# Side-chain swaps in a minibinder against a HigA family antidote protein

The site on this HigA family addiction module antidote protein, from Lactobacillaceae, posed a mixed chemical problem. Aromatic and aliphatic side chains lay among charged ones, so a binder had to cover nonpolar surface without leaving polar groups buried and unpaired.

Target sequence: MRKIPTTKIGEVLTDEFMKPLGISEDSLATKLNIPTDKVKSILQDNLVITPDLSARLGRLFGVSRNYFLKLQEDIIRRKTTDQL

Starting 87-residue minibinder: MRAVIAIEYFFRTFVDDLRERGEKPPESFIRLIDKIERYLESPEDERALREIYREAAQILKESRDEDSQVRNFYILFTENGLFRLAQ

Predicted complex (target, then binder):
Amino acid sequence: MRKIPTTKIGEVLTDEFMKPLGISEDSLATKLNIPTDKVKSILQDNLVITPDLSARLGRLFGVSRNYFLKLQEDIIRRKTTDQL
Amino acid sequence: MRAVIAIEYFFRTFVDDLRERGEKPPESFIRLIDKIERYLESPEDERALREIYREAAQILKESRDEDSQVRNFYILFTENGLFRLAQ
């Protein structure tokens, strides 16, 4: 399989967490207690993940409360570095 | 590539959480994080990538009885597709 060093938060959430666990967008919205439209925005990388949202995702998926927040920060940093 | 980044940030945030609690992180977690960062500087080496996945699987397997986050990530890593990348 070809591996490309490109990562988006919505892809990680979809491919590495939701799909393997069988969690749909609607189910995620219910579990996070937020509207489905907001979930869609997160998955399309159109919404910035807040510390509260990261904490909720961490509790849901059994990882650190800072996991998604730190991942988001790294993706932004890597994009900025490409301009140097 | 999404898999290796997902793995990296599991280990990074696990280490950060330990340090916030005043606990010493396992040296193997630190070495794996460093190995992933070096791979990401030149991500053409398929052999290095497979070694990273194999090492990650082994570390998670050895620690899964000690921490519920490690156990959960091991299951996700091995049963839901990430383990195939370690082969």

The structures and binding effects described here, however plausible, were computed rather than measured.

At the start, the binder engaged mainly through helices 1 and 4. Helix 1 ran from target Glu11, Asp15 and Glu16 across to Ser64, Tyr67 and Asp74, while helix 4 covered target Phe17, Pro20, Leu21 and Val63. Each round applied script-chosen swaps to the best design so far.

## Round 1: A6I/T13H/D17T

The predicted affinity of the A6I/T13H/D17T variant came out far behind that of the starting design. In helix 1, Ala6 had rested against target Glu16 and made a backbone hydrogen bond with Tyr67, Thr13 had contacted target Tyr67 and Lys70, and Asp17 had hydrogen-bonded to target Ser64. The variant could not be placed reliably and was dropped. Crowding was plausible, but no single swap could be blamed.

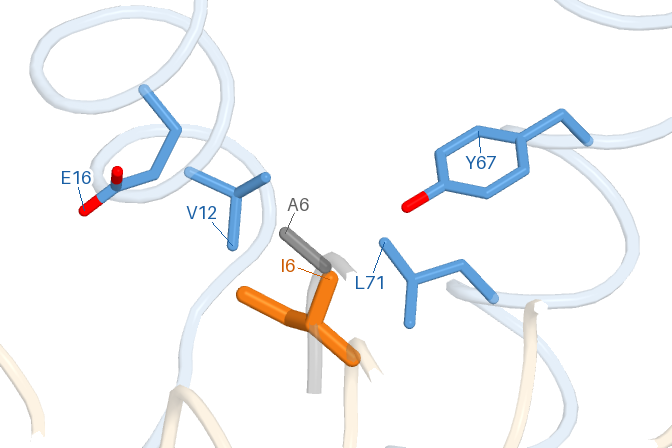
A6I, with the old side chain gray, the new one orange, and target Val12, Glu16, Tyr67 and Leu71 blue. These views use one predicted model apiece and draw its polar contacts as dashes; some don't hold up in repeat predictions, and the text doesn't count them.

## Round 2: D17Y

D17Y likely made a far poorer binder than the starting design. No dependable binding mode emerged, and the swap was discarded. A bulky phenol presumably could not substitute for the short carboxylate that had accepted a hydrogen bond from target Ser64.

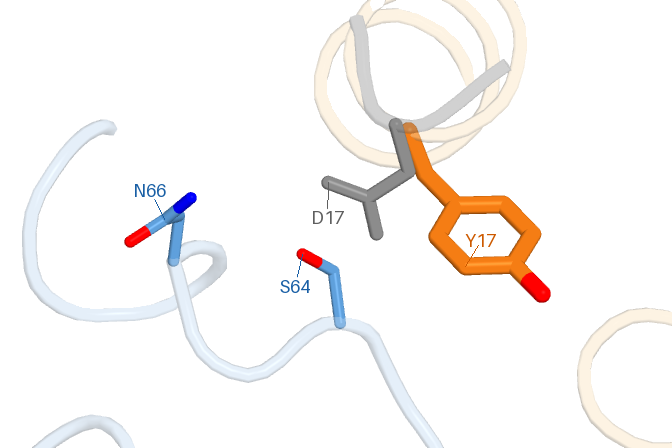
D17Y, laid onto the earlier design's pose, beside target Ser64 and Asn66.

## Round 3: R2K/E46L/Q69M

The modeled grip of the R2K/E46L/Q69M variant loosened sharply. Binder Arg2 had formed a salt bridge with target Asp15, and Gln69 in helix 4 had hydrogen-bonded to the backbone of target Val63; binder Glu46 had no stable partner. Methionine lacks glutamine's amide, but the variant's uncertain placement left the cause unresolved. The starting design was retained.

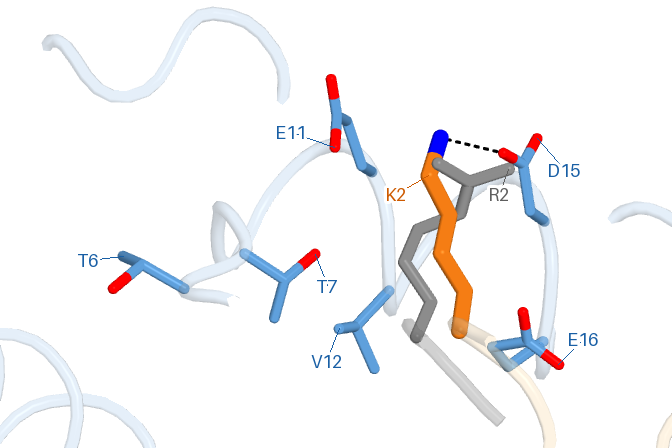
R2K near target Thr7, Glu11, Asp15 and Glu16.

## Round 4: E20K

When E20K was modeled, the stability of the complex was essentially unaffected. Glu20 in helix 1 had made no lasting contact, and the lysine only grazed target Asn66. The position seemed too peripheral for charge reversal to matter, and the swap was not kept.

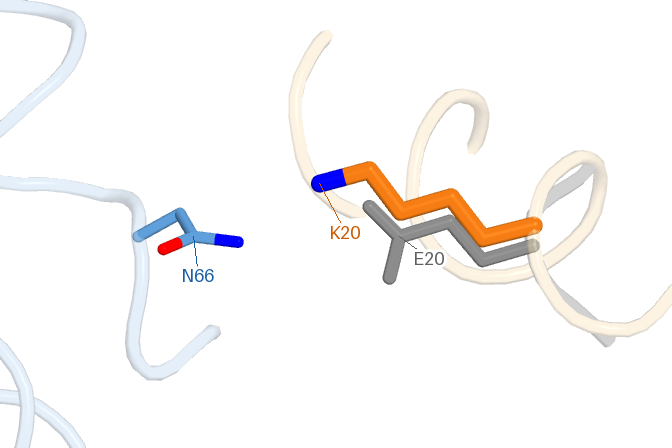
E20K beside target Asn66.

## Round 5: D34E

D34E left predicted binding about as it was. The swap lengthened an acidic side chain in helix 2 by one methylene, and neither version engaged the target. The starting design remained the best design so far.

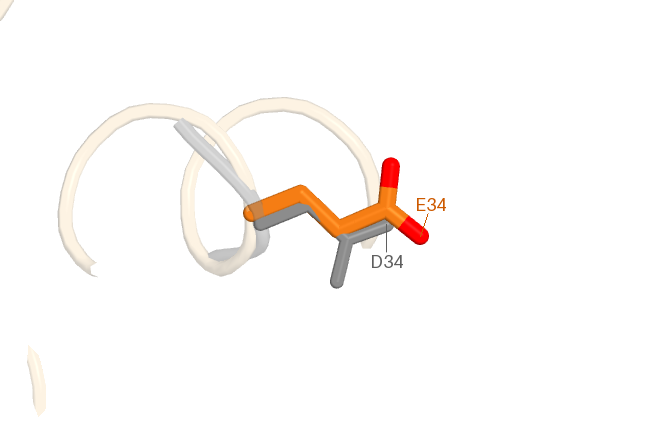
D34E, with no target residue close enough to draw.

## Round 6: N72R

The computed affinity of the N72R variant came out ahead of the starting design's. Asn72 in helix 4 had scarcely reached target Gly62, whereas arginine lay against Phe61 and Gly62 and hydrogen-bonded to the backbone of target Leu60. Its length probably brought a donor within reach of that carbonyl. Binder Gln69 also gained contact with target Gly62, although binder Ile5 lost target Thr7. N72R was carried forward.

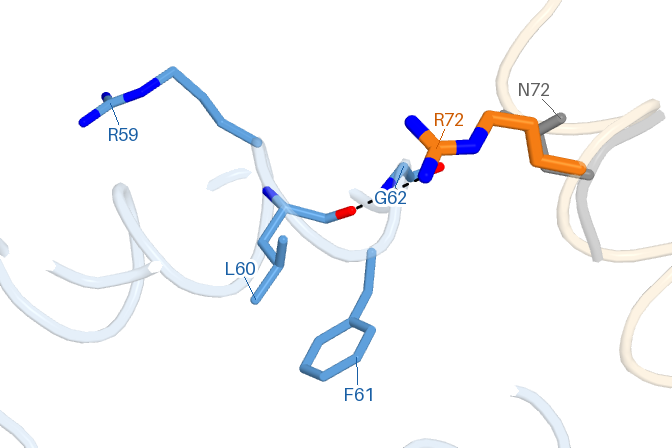
N72R with target Arg59, Leu60, Phe61 and Gly62.

## Round 7: M1V

M1V was predicted to give a poorer binder than the N72R design. The binder's terminal methionine had leaned on target Pro5, while the shorter, branched valine merely brushed target Thr7. Lost nonpolar contact may explain the decline, which occurred even though binder Ile5 regained target Thr7. Met1 stayed.

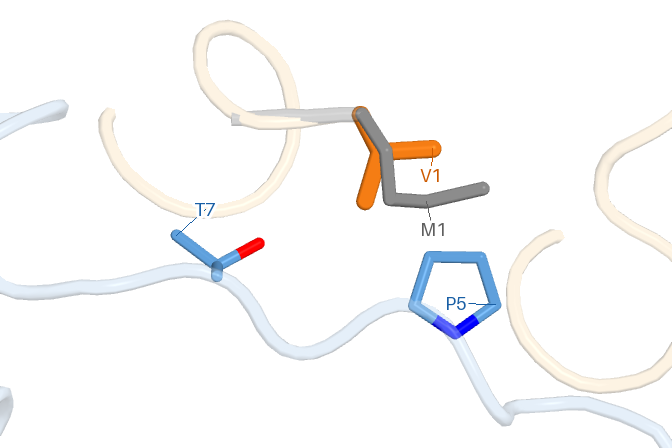
M1V near target Pro5 and Thr7.

## Round 8: R2T

With R2T, the predicted grip on the target tightened. Arg2, at the start of helix 1, had by then formed salt bridges with target Glu11 and Asp15. Threonine gave these up, stayed against target Glu11 and Glu16, and hydrogen-bonded to Glu16; binder Ile5 again met target Thr7. A compact hydroxyl contact may have been worth more than exposed salt bridges from a flexible side chain. R2T was kept.

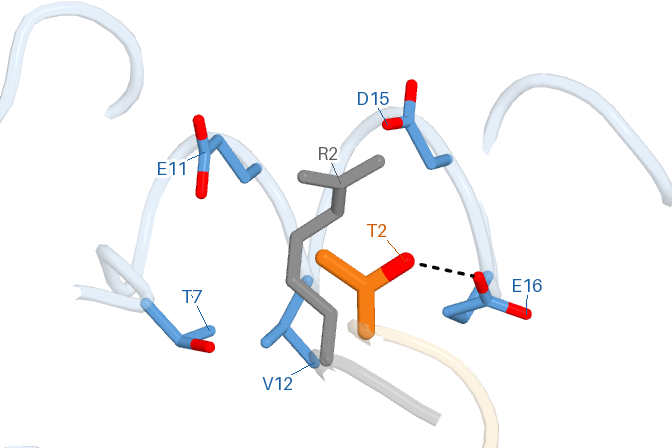
R2T with target Thr7, Glu11, Asp15 and Glu16.

## Round 9: R38D/Y53Q/I59V

Modeling R38D/Y53Q/I59V gave a strongly destabilized complex relative to the R2T/N72R design. None of these positions in helices 2 and 3 held the target before or after. Yet binder Arg72 lost its hydrogen bonds to the backbone of target Arg59 and Leu60, along with its Gly62 contact, and new contacts from binder Gln69 and Phe73 did not compensate. The swaps may have shifted helix 4 indirectly, and they were rejected.

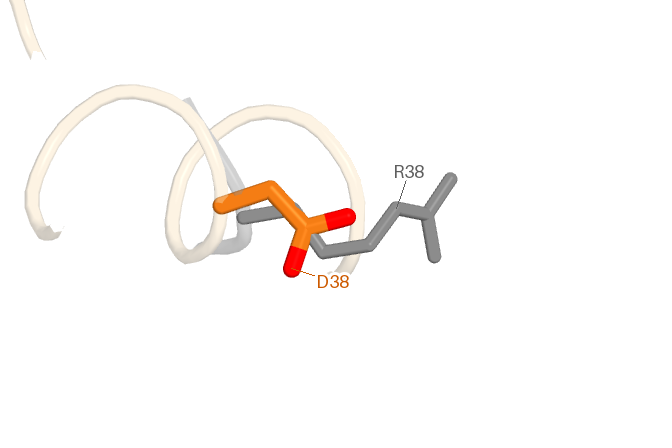
R38D, with no target residue within drawing range.

## Round 10: E44G

E44G did little to computed binding. This binder loop position had no persistent target contact with either residue, and glycine's added flexibility appeared tolerated. The best design so far was unchanged.

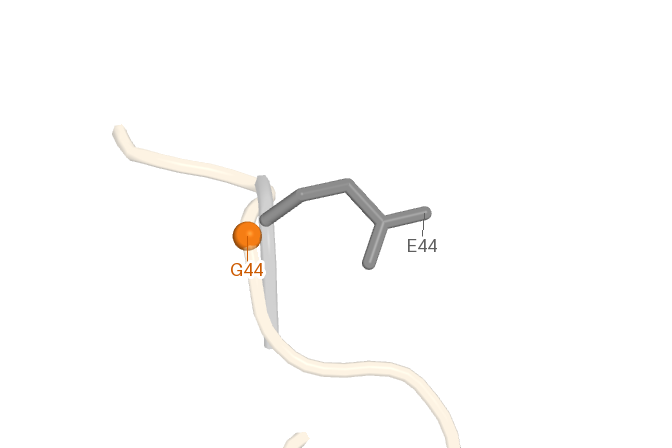
E44G, with no target residue near enough to show.

## Round 11: M1F/A3P/T13N

The predicted affinity of the M1F/A3P/T13N variant fell far behind that of the best design so far. Binder Met1 had contacted target Pro5, Ala3 had made a backbone hydrogen bond with target Glu16, and Thr13 had lain against target Tyr67 and Lys70. Proline has no backbone NH to donate, a possible cause, but the swaps were not separated and the variant's position was unreliable. All were dropped.

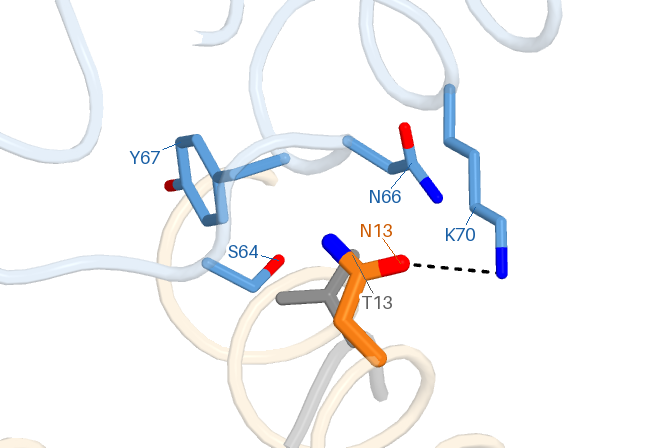
T13N among target Ser64, Asn66, Tyr67 and Lys70.

## Round 12: R12M

R12M gave a binder expected to be on par with the best design so far. Arg12 in helix 1 had no consistent partner, and methionine only skimmed target Lys70 and Asp74, charged residues that offered it little. Arg12 was retained.

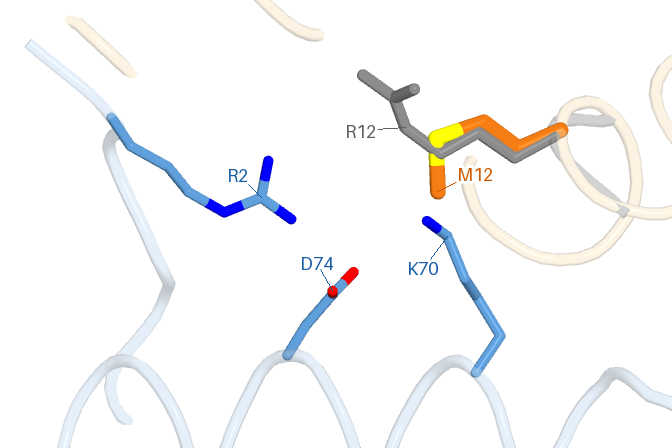
R12M near target Arg2, Lys70 and Asp74.

## Round 13: E8L/D34E/E79Q

The computed grip of the E8L/D34E/E79Q variant tightened. None of the original residues had held the target; afterward, only Gln79 in helix 4 made glancing contact, with target Pro20. Binder Arg12, however, gained a salt bridge with target Asp74. Removing Glu8, a helical turn away, may have freed that arginine, and less negative charge may have suited the target's acidic groups. D34E alone had been neutral earlier, but neither other swap was isolated. All three were carried forward.

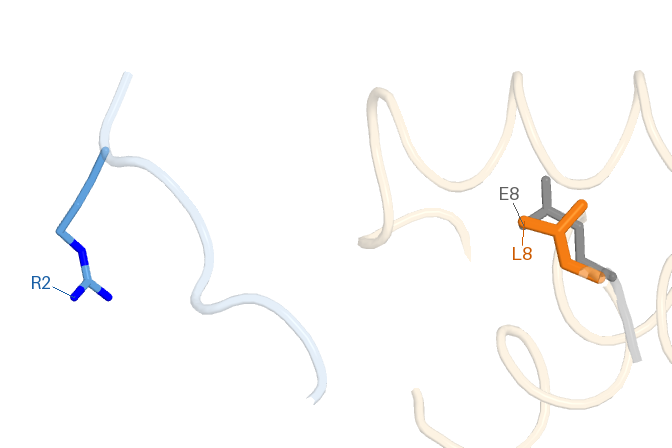
E8L near target Arg2.

## Round 14: R72K

When R72K was modeled, the complex was destabilized. Binder Arg72 had hydrogen-bonded to the backbone of target Arg59 and Leu60 and contacted Phe61 and Gly62; lysine kept only Gly62. Charge alone seemed unable to replace the longer, forked guanidinium side chain, even with added contacts from binder Ile5 and Phe73. Arginine stayed.

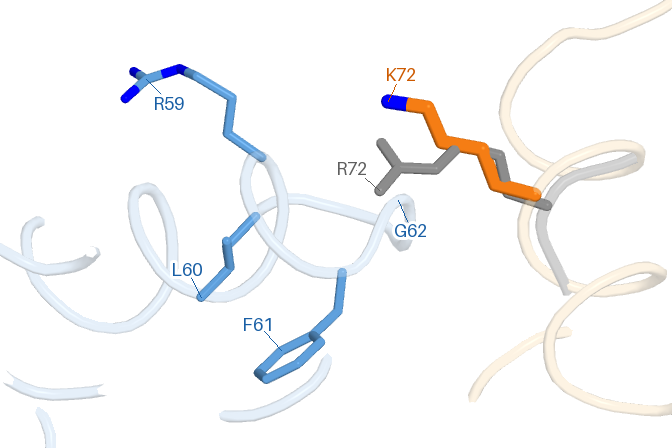
R72K with target Arg59, Leu60, Phe61 and Gly62.

## Round 15: F10A

F10A greatly weakened predicted binding. Phe10 in helix 1 had only lightly met target Val63 and Tyr67, and alanine still grazed Tyr67, so direct contacts explained little. Elsewhere, binder Thr13 lost target Tyr67 and binder Gln69 lost target Val63, while new contacts formed with target Ser64 and Lys70. The ring may have braced helices 1 and 4 in position. Phe10 was retained.

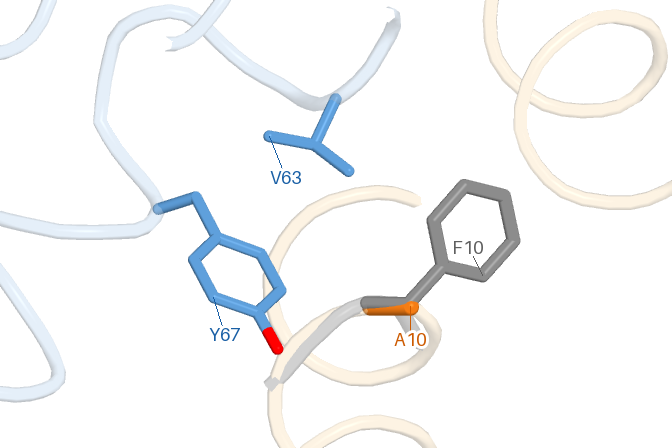
F10A beside target Val63 and Tyr67.

## Round 16: A3S/Y9W/R72L

In predicted affinity, the A3S/Y9W/R72L variant trailed the best design so far. Binder Ser3 added a hydrogen bond to target Glu16, but binder Thr2 lost its own. Trp9 covered target Tyr67, Lys70, Leu71 and Asp74 as tyrosine had, without the hydrogen bond to Asp74, which also lost its salt bridge with binder Arg12. Leu72 could not form arginine's hydrogen bonds to the target backbone. Any of these losses could have contributed, and the set was discarded.

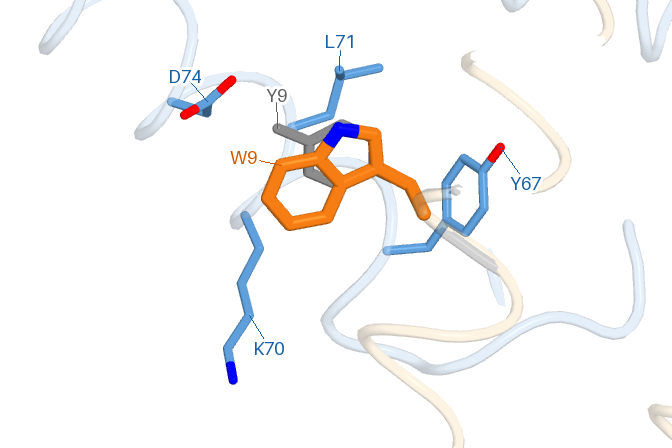
Y9W against target Tyr67, Lys70, Leu71 and Asp74.

## The resulting design: R2T/E8L/D34E/N72R/E79Q

The best design overall came from round 13. It was predicted to bind far better than the starting design, with a confidently modeled interface.

Final sequence: MTAVIAILYFFRTFVDDLRERGEKPPESFIRLIEKIERYLESPEDERALREIYREAAQILKESRDEDSQVRRFYILFTQNGLFRLAQ

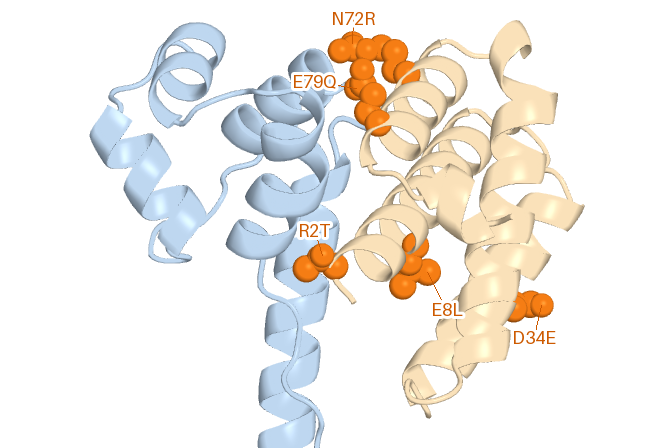
The whole final complex, with the target pale blue, the binder pale orange and side chains that differ from the start as orange spheres.

The predictions favored an interface carried by binder helices 1 and 4. In helix 1, they favored a small hydroxyl side chain at position 2 and a free backbone NH at position 3 for target Glu16, and compact residues at positions 6 and 13 beside target Tyr67. Binder Tyr9 and Arg12 paired with target Asp74, the short Asp17 suited target Ser64, and Phe10 seemed to supply supporting bulk. In helix 4, Gln69 and especially Arg72 hydrogen-bonded to the target backbone between Arg59 and Val63, while binder Leu76 and Asn80 covered target Phe17, Pro20 and Leu21. The preferences at binder positions 3, 6, 9, 13 and 69 rested on combined swaps, and positions 76 and 80 went untested.

The predictions argued against valine at binder position 1, alanine at 10, tyrosine at 17 and lysine at 72. More tentatively, they disfavored proline early in helix 1 and treating helices 2 and 3 as freely changeable merely because they lay away from the target.